User: The target is macrocin-O-methyltransferase TylF, from bacteria: MNTFDGFKKSNSDINIEKKIAEHIETYSISKLDVLKHYAVLSRRQWFKRMLAHIELFKMTLDVPGDIAELGVFRGTGLMTWANLLESYCIGDRTKIVWGFDNWKGFTSFETEDGLENKNAQKEIGGFNPEAYYKELVDAIEIFDQDRFIPNKPRIKLQDGQIEEIIPQFIKENPGVRFSLIHFDCDLYTPTKIALKYLYPLLSRGGIMLFDEYGIHDWPGETKAVDEFLDEHQNLKLRKFSWTNSPAAYLVK

The starting binder is a nanobody: QVQLVESGGGLVQSGDSLRLSCTASGRISSLLVVGWYRQAPGKRRELVADIFSSGLTIYADSVKGRFTISRDNTKDTVYLQMNSLKPEDTAVYYCNAEKRRSEGDYWGKGTQVTVSS

The predicted pose of the binder on its target:
């Protein structure tokens, strides 16, 4: 299935992205110029996802605590939060964006069942999870060199299976609190463990957002969130009326 | 499918100690986490302590320093040592386990702990 955001792309979507690529080639637009002028070729849904993240972030401006992202992949969400902190919170050097993902875990999965090996579709087309980790780390280094006040880290990565590293993280960081927690993992157990241990650390007025809630797949995230809400009946899921990404959020 | 059987509950006086046991029907070492929860009458079920396959332990603030969770893989059993018991520790204590790569968790039937003043 050709998916960019976990959903099957329409033929219209594939055609538009092909036209974007052909436009760049036709006019010999440099890669840096594509990035500098991103709004010229940015698709509406890419732009709306960023707008929704900005709105959620702004709702937490007066809420103490760090930011966590569960399911970082190539870092689009992570770097969005980091850039928002640099844009709105220049003087607040205490807030950190924590990225949790399993970039190096394929060696630990190679002895498990064949389903984990099928997820090695990441080898098709020449990509490699450890290569994405290095790509992201190098991008963070560039980001840090470009910061106005670069005297403390803004971004910290935690590599490993989320359901195993979250409990360890909490023991290692007993004073950590969150203003914003971004769930971008579509599996039941990682989501359940993260909810169990991170929700108590979410400040009152803080936000959890769920990228994969209630969409038309068999999503483990939906089941884990529903079970969580059954235990917290005072909480209500919300969404923005003008976008489907994120699928849902809640305010503590 | 994992079955969990709790034992060791009972009636004790304030300040006493008690040890609960949770025995699994399969290899406890294959489980991601095994933990103890408790539920007092009219209250929500709450986490007491967890022990992970790695050996990592996590405790609720209300029991830190008084309770110790431990595991014996040769007996497929998780223990909860409860010291300096208080009347507010009175509850039904449940064992819970989660497998890796599971779409759910497993619960025992519970064991009653009553702490008299």
């Amino acid at each position: 299935m050709n998916t960019f955001d976990g959903f099957k792309k329409s033929n219209s979507d594939i055609n538009i992205e092909k036209k974007i690529a052909e436009h760049i080639e036709t006019y010999s637009i440099s890669k840096l110029d594509v990035l500098k002028h991103y709004a010229v070729l940015s698709r509406r849904q890419w732009f709306k996802r960023m707008l929704a993240h900005i709105e959620l972030f702004k709702m937490t401006l007066d809420v103490p605590g760090d930011i966590a992202e569960l399911g970082v992949f190539r870092g689009t969400g992570l770097m969005t939060w980091a850039n928002l902190l640099e844009s709105y919170c220049i003087g607040d050097r205490t807030k950190i964006v924590w990225g949790f993902d399993n970039w190096k875990g394929f060696t630990s999965f190679e002895t498990e069942d064949g389903l984990e090996n099928k997820n090695a579709q990441k080898e098709i087309g020449g990509f490699n999870p450890e290569a994405y980790y290095k790509e992201l780390v190098d991008a963070i280094e560039i980001f840090d060199q470009d910061r106005f006040i670069p005297n403390k880290p803004r971004i910290k990565l935690q590599d490993g299976q989320i359901e195993e590293i979250i409990p360890q993280f909490i023991k290692e960081n007993p004073g950590v609190r969150f203003s914003l927690i971004h769930f971008d993992c579509d599996l039941y157990t990682p989501t359940k463990i993260a909810l169990k241990y991170l929700y108590p650390l979410l400040s009152r007025g803080g936000i959890m957002l769920f990228d994969e809630y209630g969409i038309h797949d068999w999503p483990g995230e939906t089941k884990a969130v529903d079970e969580f809400l059954d235990e917290h009946q005072n909480l209500k899921l919300r969404k923005f009326s003008w976008t489907n990404s994120p699928a849902a959020y809640l305010v503590k | 499918q994992v079955q969990l059987v709790e034992s060791g509950g009972g009636l004790v006086q304030s300040g006493d100690s008690l040890r609960l046991s949770c025995t699994a029907s399969g290899r406890i070492s294959s489980l991601l986490v095994v933990g103890w929860y408790r539920q007092a009458p009219g209250k929500r079920r709450e986490l007491v302590a967890d022990i992970f396959s790695s050996g990592l332990t996590i405790y609720a603030d209300s029991v830190k320093g008084r309770f110790t969770i431990s595991r014996d893989n040769t007996k497929d059993t998780v223990y909860l040592q409860m010291n300096s018991l208080k009347p507010e520790d009175t509850a039904v204590y449940y064992c819970n386990a989660e497998k890796r790569r599971s779409e759910g968790d497993y619960w025992g039937k519970g064991t009653q702990v009553t702490v008299s003043s």

Where does it sit?

Model: On a mostly helical surface, where the target's P167, I193 and Y197 lie among charged residues such as E164, K171, K192 and K196. Each chain is numbered sequentially, without an antibody scheme. All structures and outcomes here are computed, and none has been tested experimentally.

User: Take the start as the reference, replaced whenever a mutant beats it. What does D to L at position 50 do?

Model: D50, in CDR2, forms a salt bridge with the target's K196 and a hydrogen bond with Y197. The mutant ranks far worse. No reliable bound arrangement emerges, plausibly because leucine can supply neither interaction.

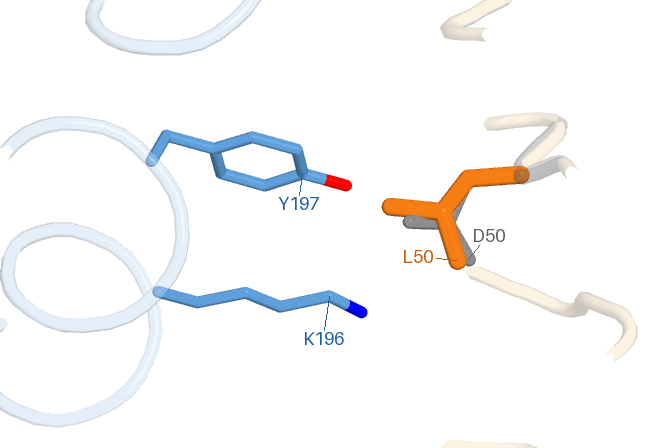
D to L at position 50, laid onto the reference pose by K196 and Y197, with the old side chain gray, the new orange and target residues blue. The close-ups each come from a single predicted structure, whose polar contacts are dashed; the text counts only contacts that most of the models share.

User: And R to Y at position 101?

Model: R101, in CDR3, rests against the target's F109. The ranking is essentially unchanged, so the reference stays. Tyrosine keeps that contact, suggesting the positive charge is dispensable.

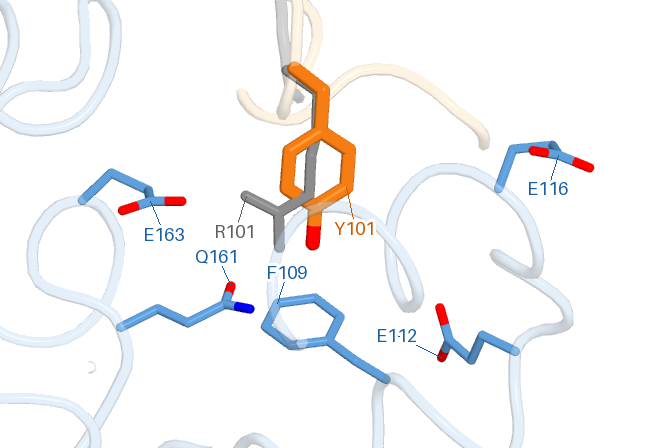
R to Y at position 101, with the target's F109, E112, E116, Q161 and E163.

User: What about D to F at position 50?

Model: This also removes the aspartate's bonds to K196 and Y197, and is predicted to be very damaging. The placement is again uncertain. Both hydrophobic replacements point to a need for a polar partner for the lysine.

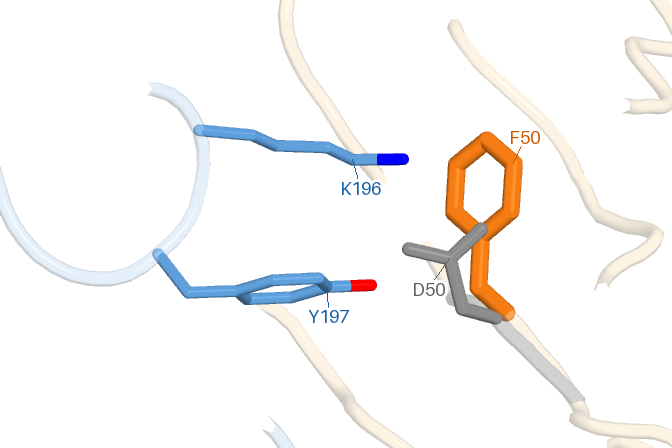
D to F at position 50, laid onto the reference pose by the target's K196 and Y197.

User: How does I to M at position 58 fare?

Model: I58, in CDR2, lies against the target's P167 and Y197. The mutant is superior by the score and becomes the reference. Methionine keeps Y197 and trades P167 for I170 and K171, probably because its longer, flexible chain reaches further along the helix. Meanwhile, the binder's R100 gains contact with F109, and S102 loses a backbone hydrogen bond to T189.

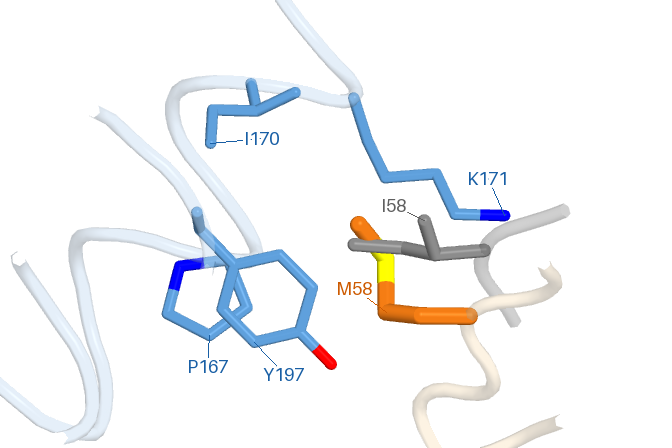
I to M at position 58, with the target's P167, I170, K171 and Y197.

User: And R to W at position 100?

Model: R100, in CDR3, touches the target's F109 and forms a salt bridge with E164. The change is predicted to be tolerated, without gain, and is not kept. Tryptophan leans on E163 and E164, perhaps offsetting the lost bridge, while the binder's E98 loses contact with T189.

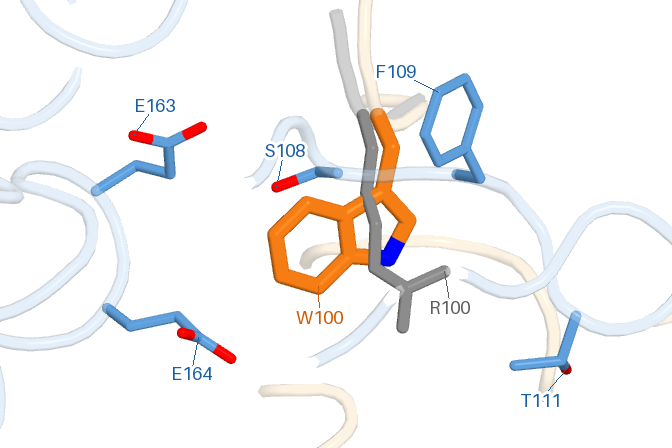
R to W at position 100, with the target's S108, F109, T111, E163 and E164.

User: What if F to L at position 52 comes with R to T at position 101?

Model: F52, in CDR2, sits against the target's P167 and Y197, and R101 now hydrogen-bonds to the backbone of E116. The pair is strongly disfavored by the calculation. Leucine keeps both neighbors, but threonine only grazes E112, Y188 and K192. The binder shifts, with L32 moving from the target's E163 to T189 and I193, and framework residues R44 and L47 losing contacts. Either change could be responsible.

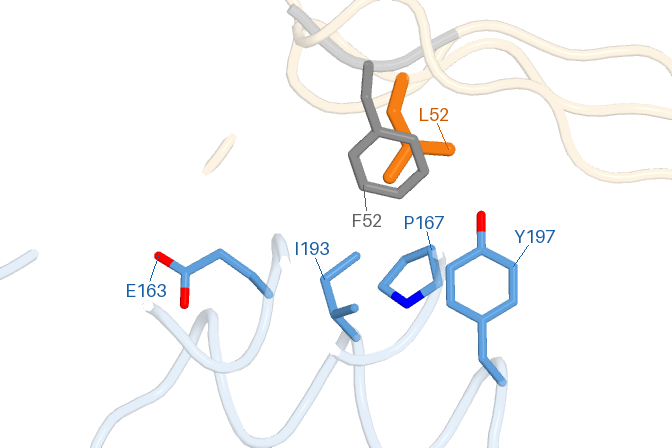
F to L at position 52, with the target's E163, P167, I193 and Y197.

User: And N to E at position 96 with S to Y at position 102?

Model: Both are in CDR3, where N96 brushes the target's K192 and S102 brushes Y188 and T189. The mutant ranks worse. E96 gains a salt bridge with K192 and Y102 a backbone hydrogen bond to T189, but the binder's M58 loses K171 and E98 loses T189. New polar bonds evidently do not guarantee a better ranking.

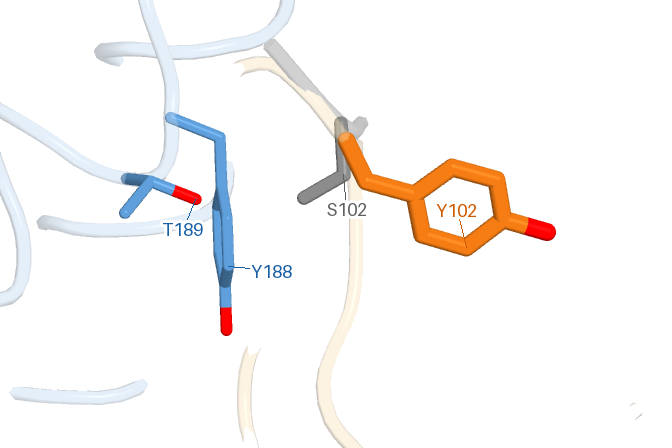
S to Y at position 102, with the target's Y188 and T189.

User: What happens with G to E at position 104?

Model: G104, in CDR3, makes only glancing contact with the target's Y188 and K223. The change is predicted to weaken binding greatly. Glutamate engages them no further, while the binder's E98 loses T189 and R100 loses F109. The loop may depend on glycine's smallness or flexibility.

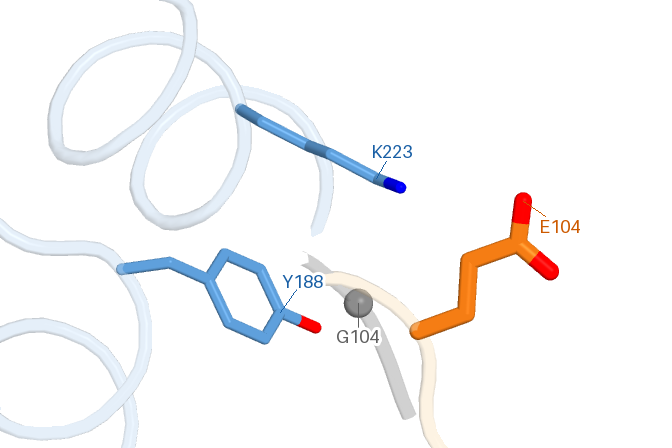
G to E at position 104, with the target's Y188 and K223.

User: And G to W at position 104?

Model: Replacing the same glycine beside Y188 and K223 gives a mutant inferior by the score. Tryptophan also just skims them, and the same contacts disappear, although the binder's S102 regains its bond to T189. This fits a poor tolerance for side chains here.

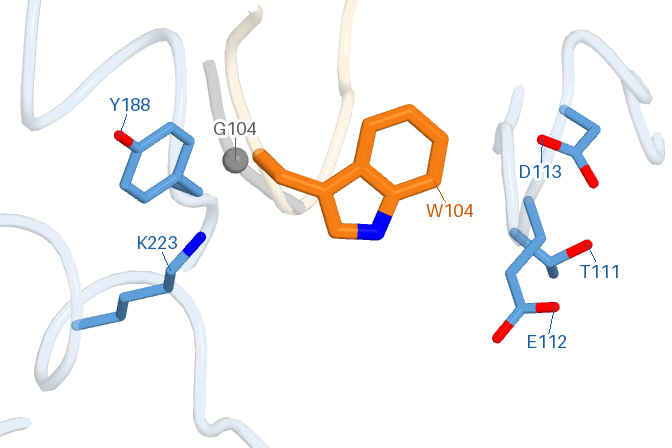
G to W at position 104, with the target's T111, E112, D113, Y188 and K223.

User: What about T to I at position 57 with S to A at position 102?

Model: T57, in CDR2, hydrogen-bonds through its backbone to the target's K171, and S102 lightly touches Y188 and T189. The pair is predicted to be advantageous and becomes the reference. Both positions keep their contacts, while the binder's R44 loses its bond to E231 and E98 loses T189. The contacts do not explain the gain, and neither change can be credited alone.

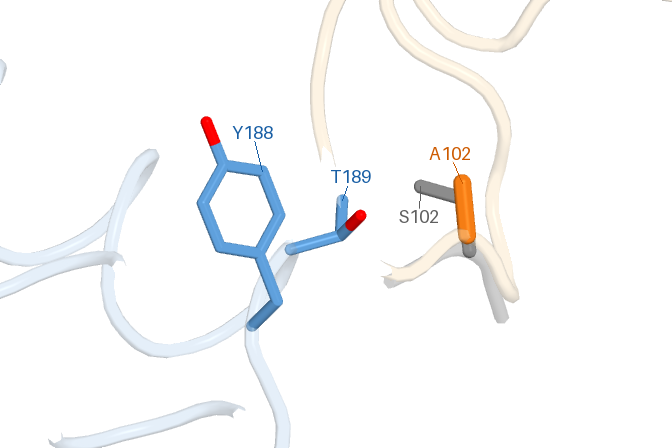
S to A at position 102, with the target's Y188 and T189.

User: How does G to W at position 104 fare in this reference?

Model: G104 still grazes the target's Y188 and K223. The mutant ranks far worse. Its contacts are essentially the same and offer no explanation, though a loop that needs glycine remains plausible.

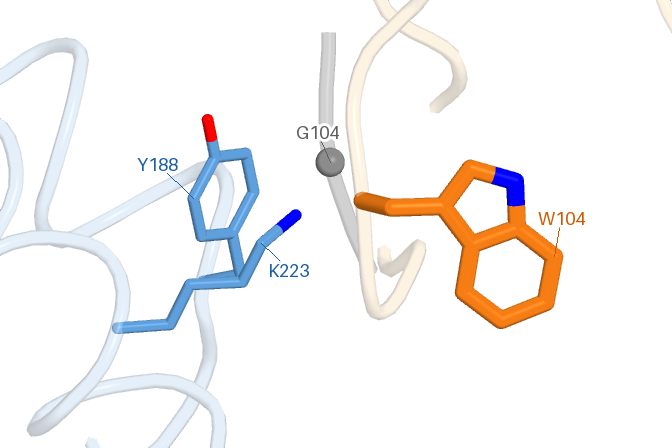
G to W at position 104, with the target's Y188 and K223.

User: And F to M at position 52 with N to H at position 96?

Model: F52 rests on the target's P167 and Y197, while N96 just reaches K192. The pair is predicted to weaken binding sharply, leaving no dependable placement. Losing the aromatic ring may matter, but neither position is ever changed alone.

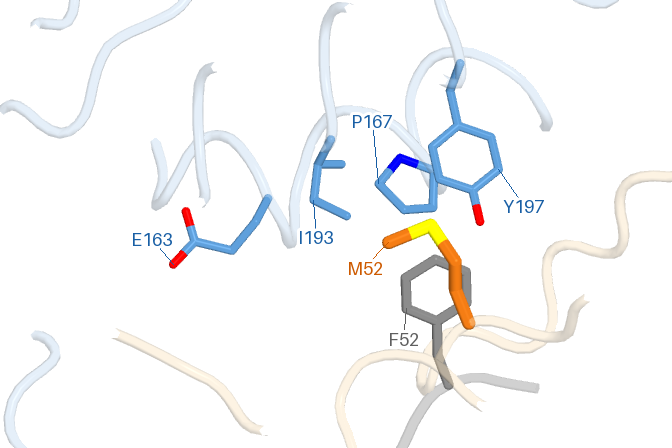
F to M at position 52, with the target's E163, P167, I193 and Y197.

User: What does E to D at position 103 do?

Model: E103, in CDR3, hydrogen-bonds through its backbone to the target's K223. The calculation is indifferent, so the reference stays. Aspartate keeps the bond, which presumably does not depend on side-chain length.

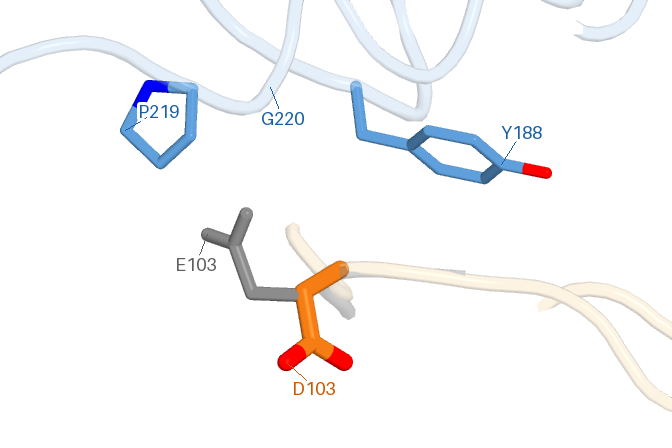
E to D at position 103, with the target's Y188, P219 and G220.

User: And E to L at position 98?

Model: E98, in CDR3, lies against the target's K192 and forms a salt bridge with it. The change is predicted to strengthen binding greatly and is kept. Leucine nestles among Y188, T189, K192 and I193, while the binder's F52 gains I193 and R100 gains a backbone hydrogen bond to T189. This patch probably suits a nonpolar side chain, and the binder's D105 still pairs with K192.

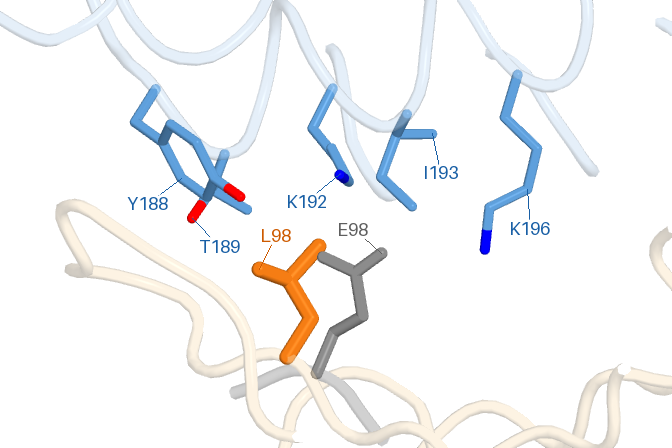
E to L at position 98, with the target's Y188, T189, K192, I193 and K196.

User: Which design is best overall?

Model: That last mutant, which ranks far better than the start and has a confidently predicted interface. It carries I57, M58, L98 and A102: QVQLVESGGGLVQSGDSLRLSCTASGRISSLLVVGWYRQAPGKRRELVADIFSSGLIMYADSVKGRFTISRDNTKDTVYLQMNSLKPEDTAVYYCNALKRRAEGDYWGKGTQVTVSS

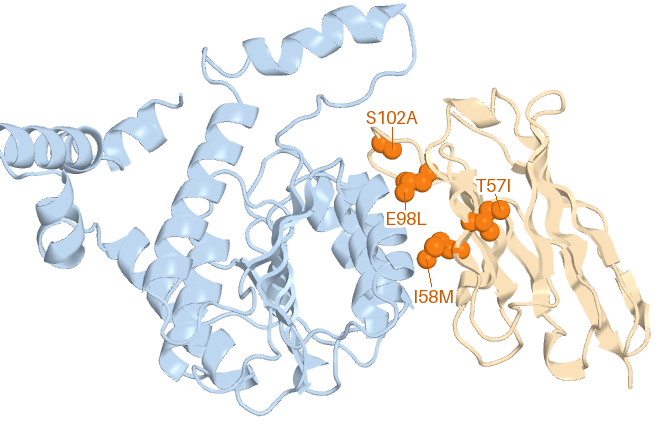
The final complex, with the target pale blue, the binder pale orange and side chains differing from the start as orange spheres.

User: What does this target want from a binder?

Model: The predictions favor aspartate at binder position 50, facing the target's K196 and Y197, with nonpolar side chains nearby: methionine at 58 against I170, K171 and Y197, and leucine at 98 against Y188, T189, K192 and I193. F52 seems worth keeping, and I57 with A102 is favored as a pair, though evidence for these comes only from combined changes. Positions 100, 101 and 103 allow some variation. The calculations argue against hydrophobic residues at 50 and against replacing glycine at 104, at least with glutamate or tryptophan.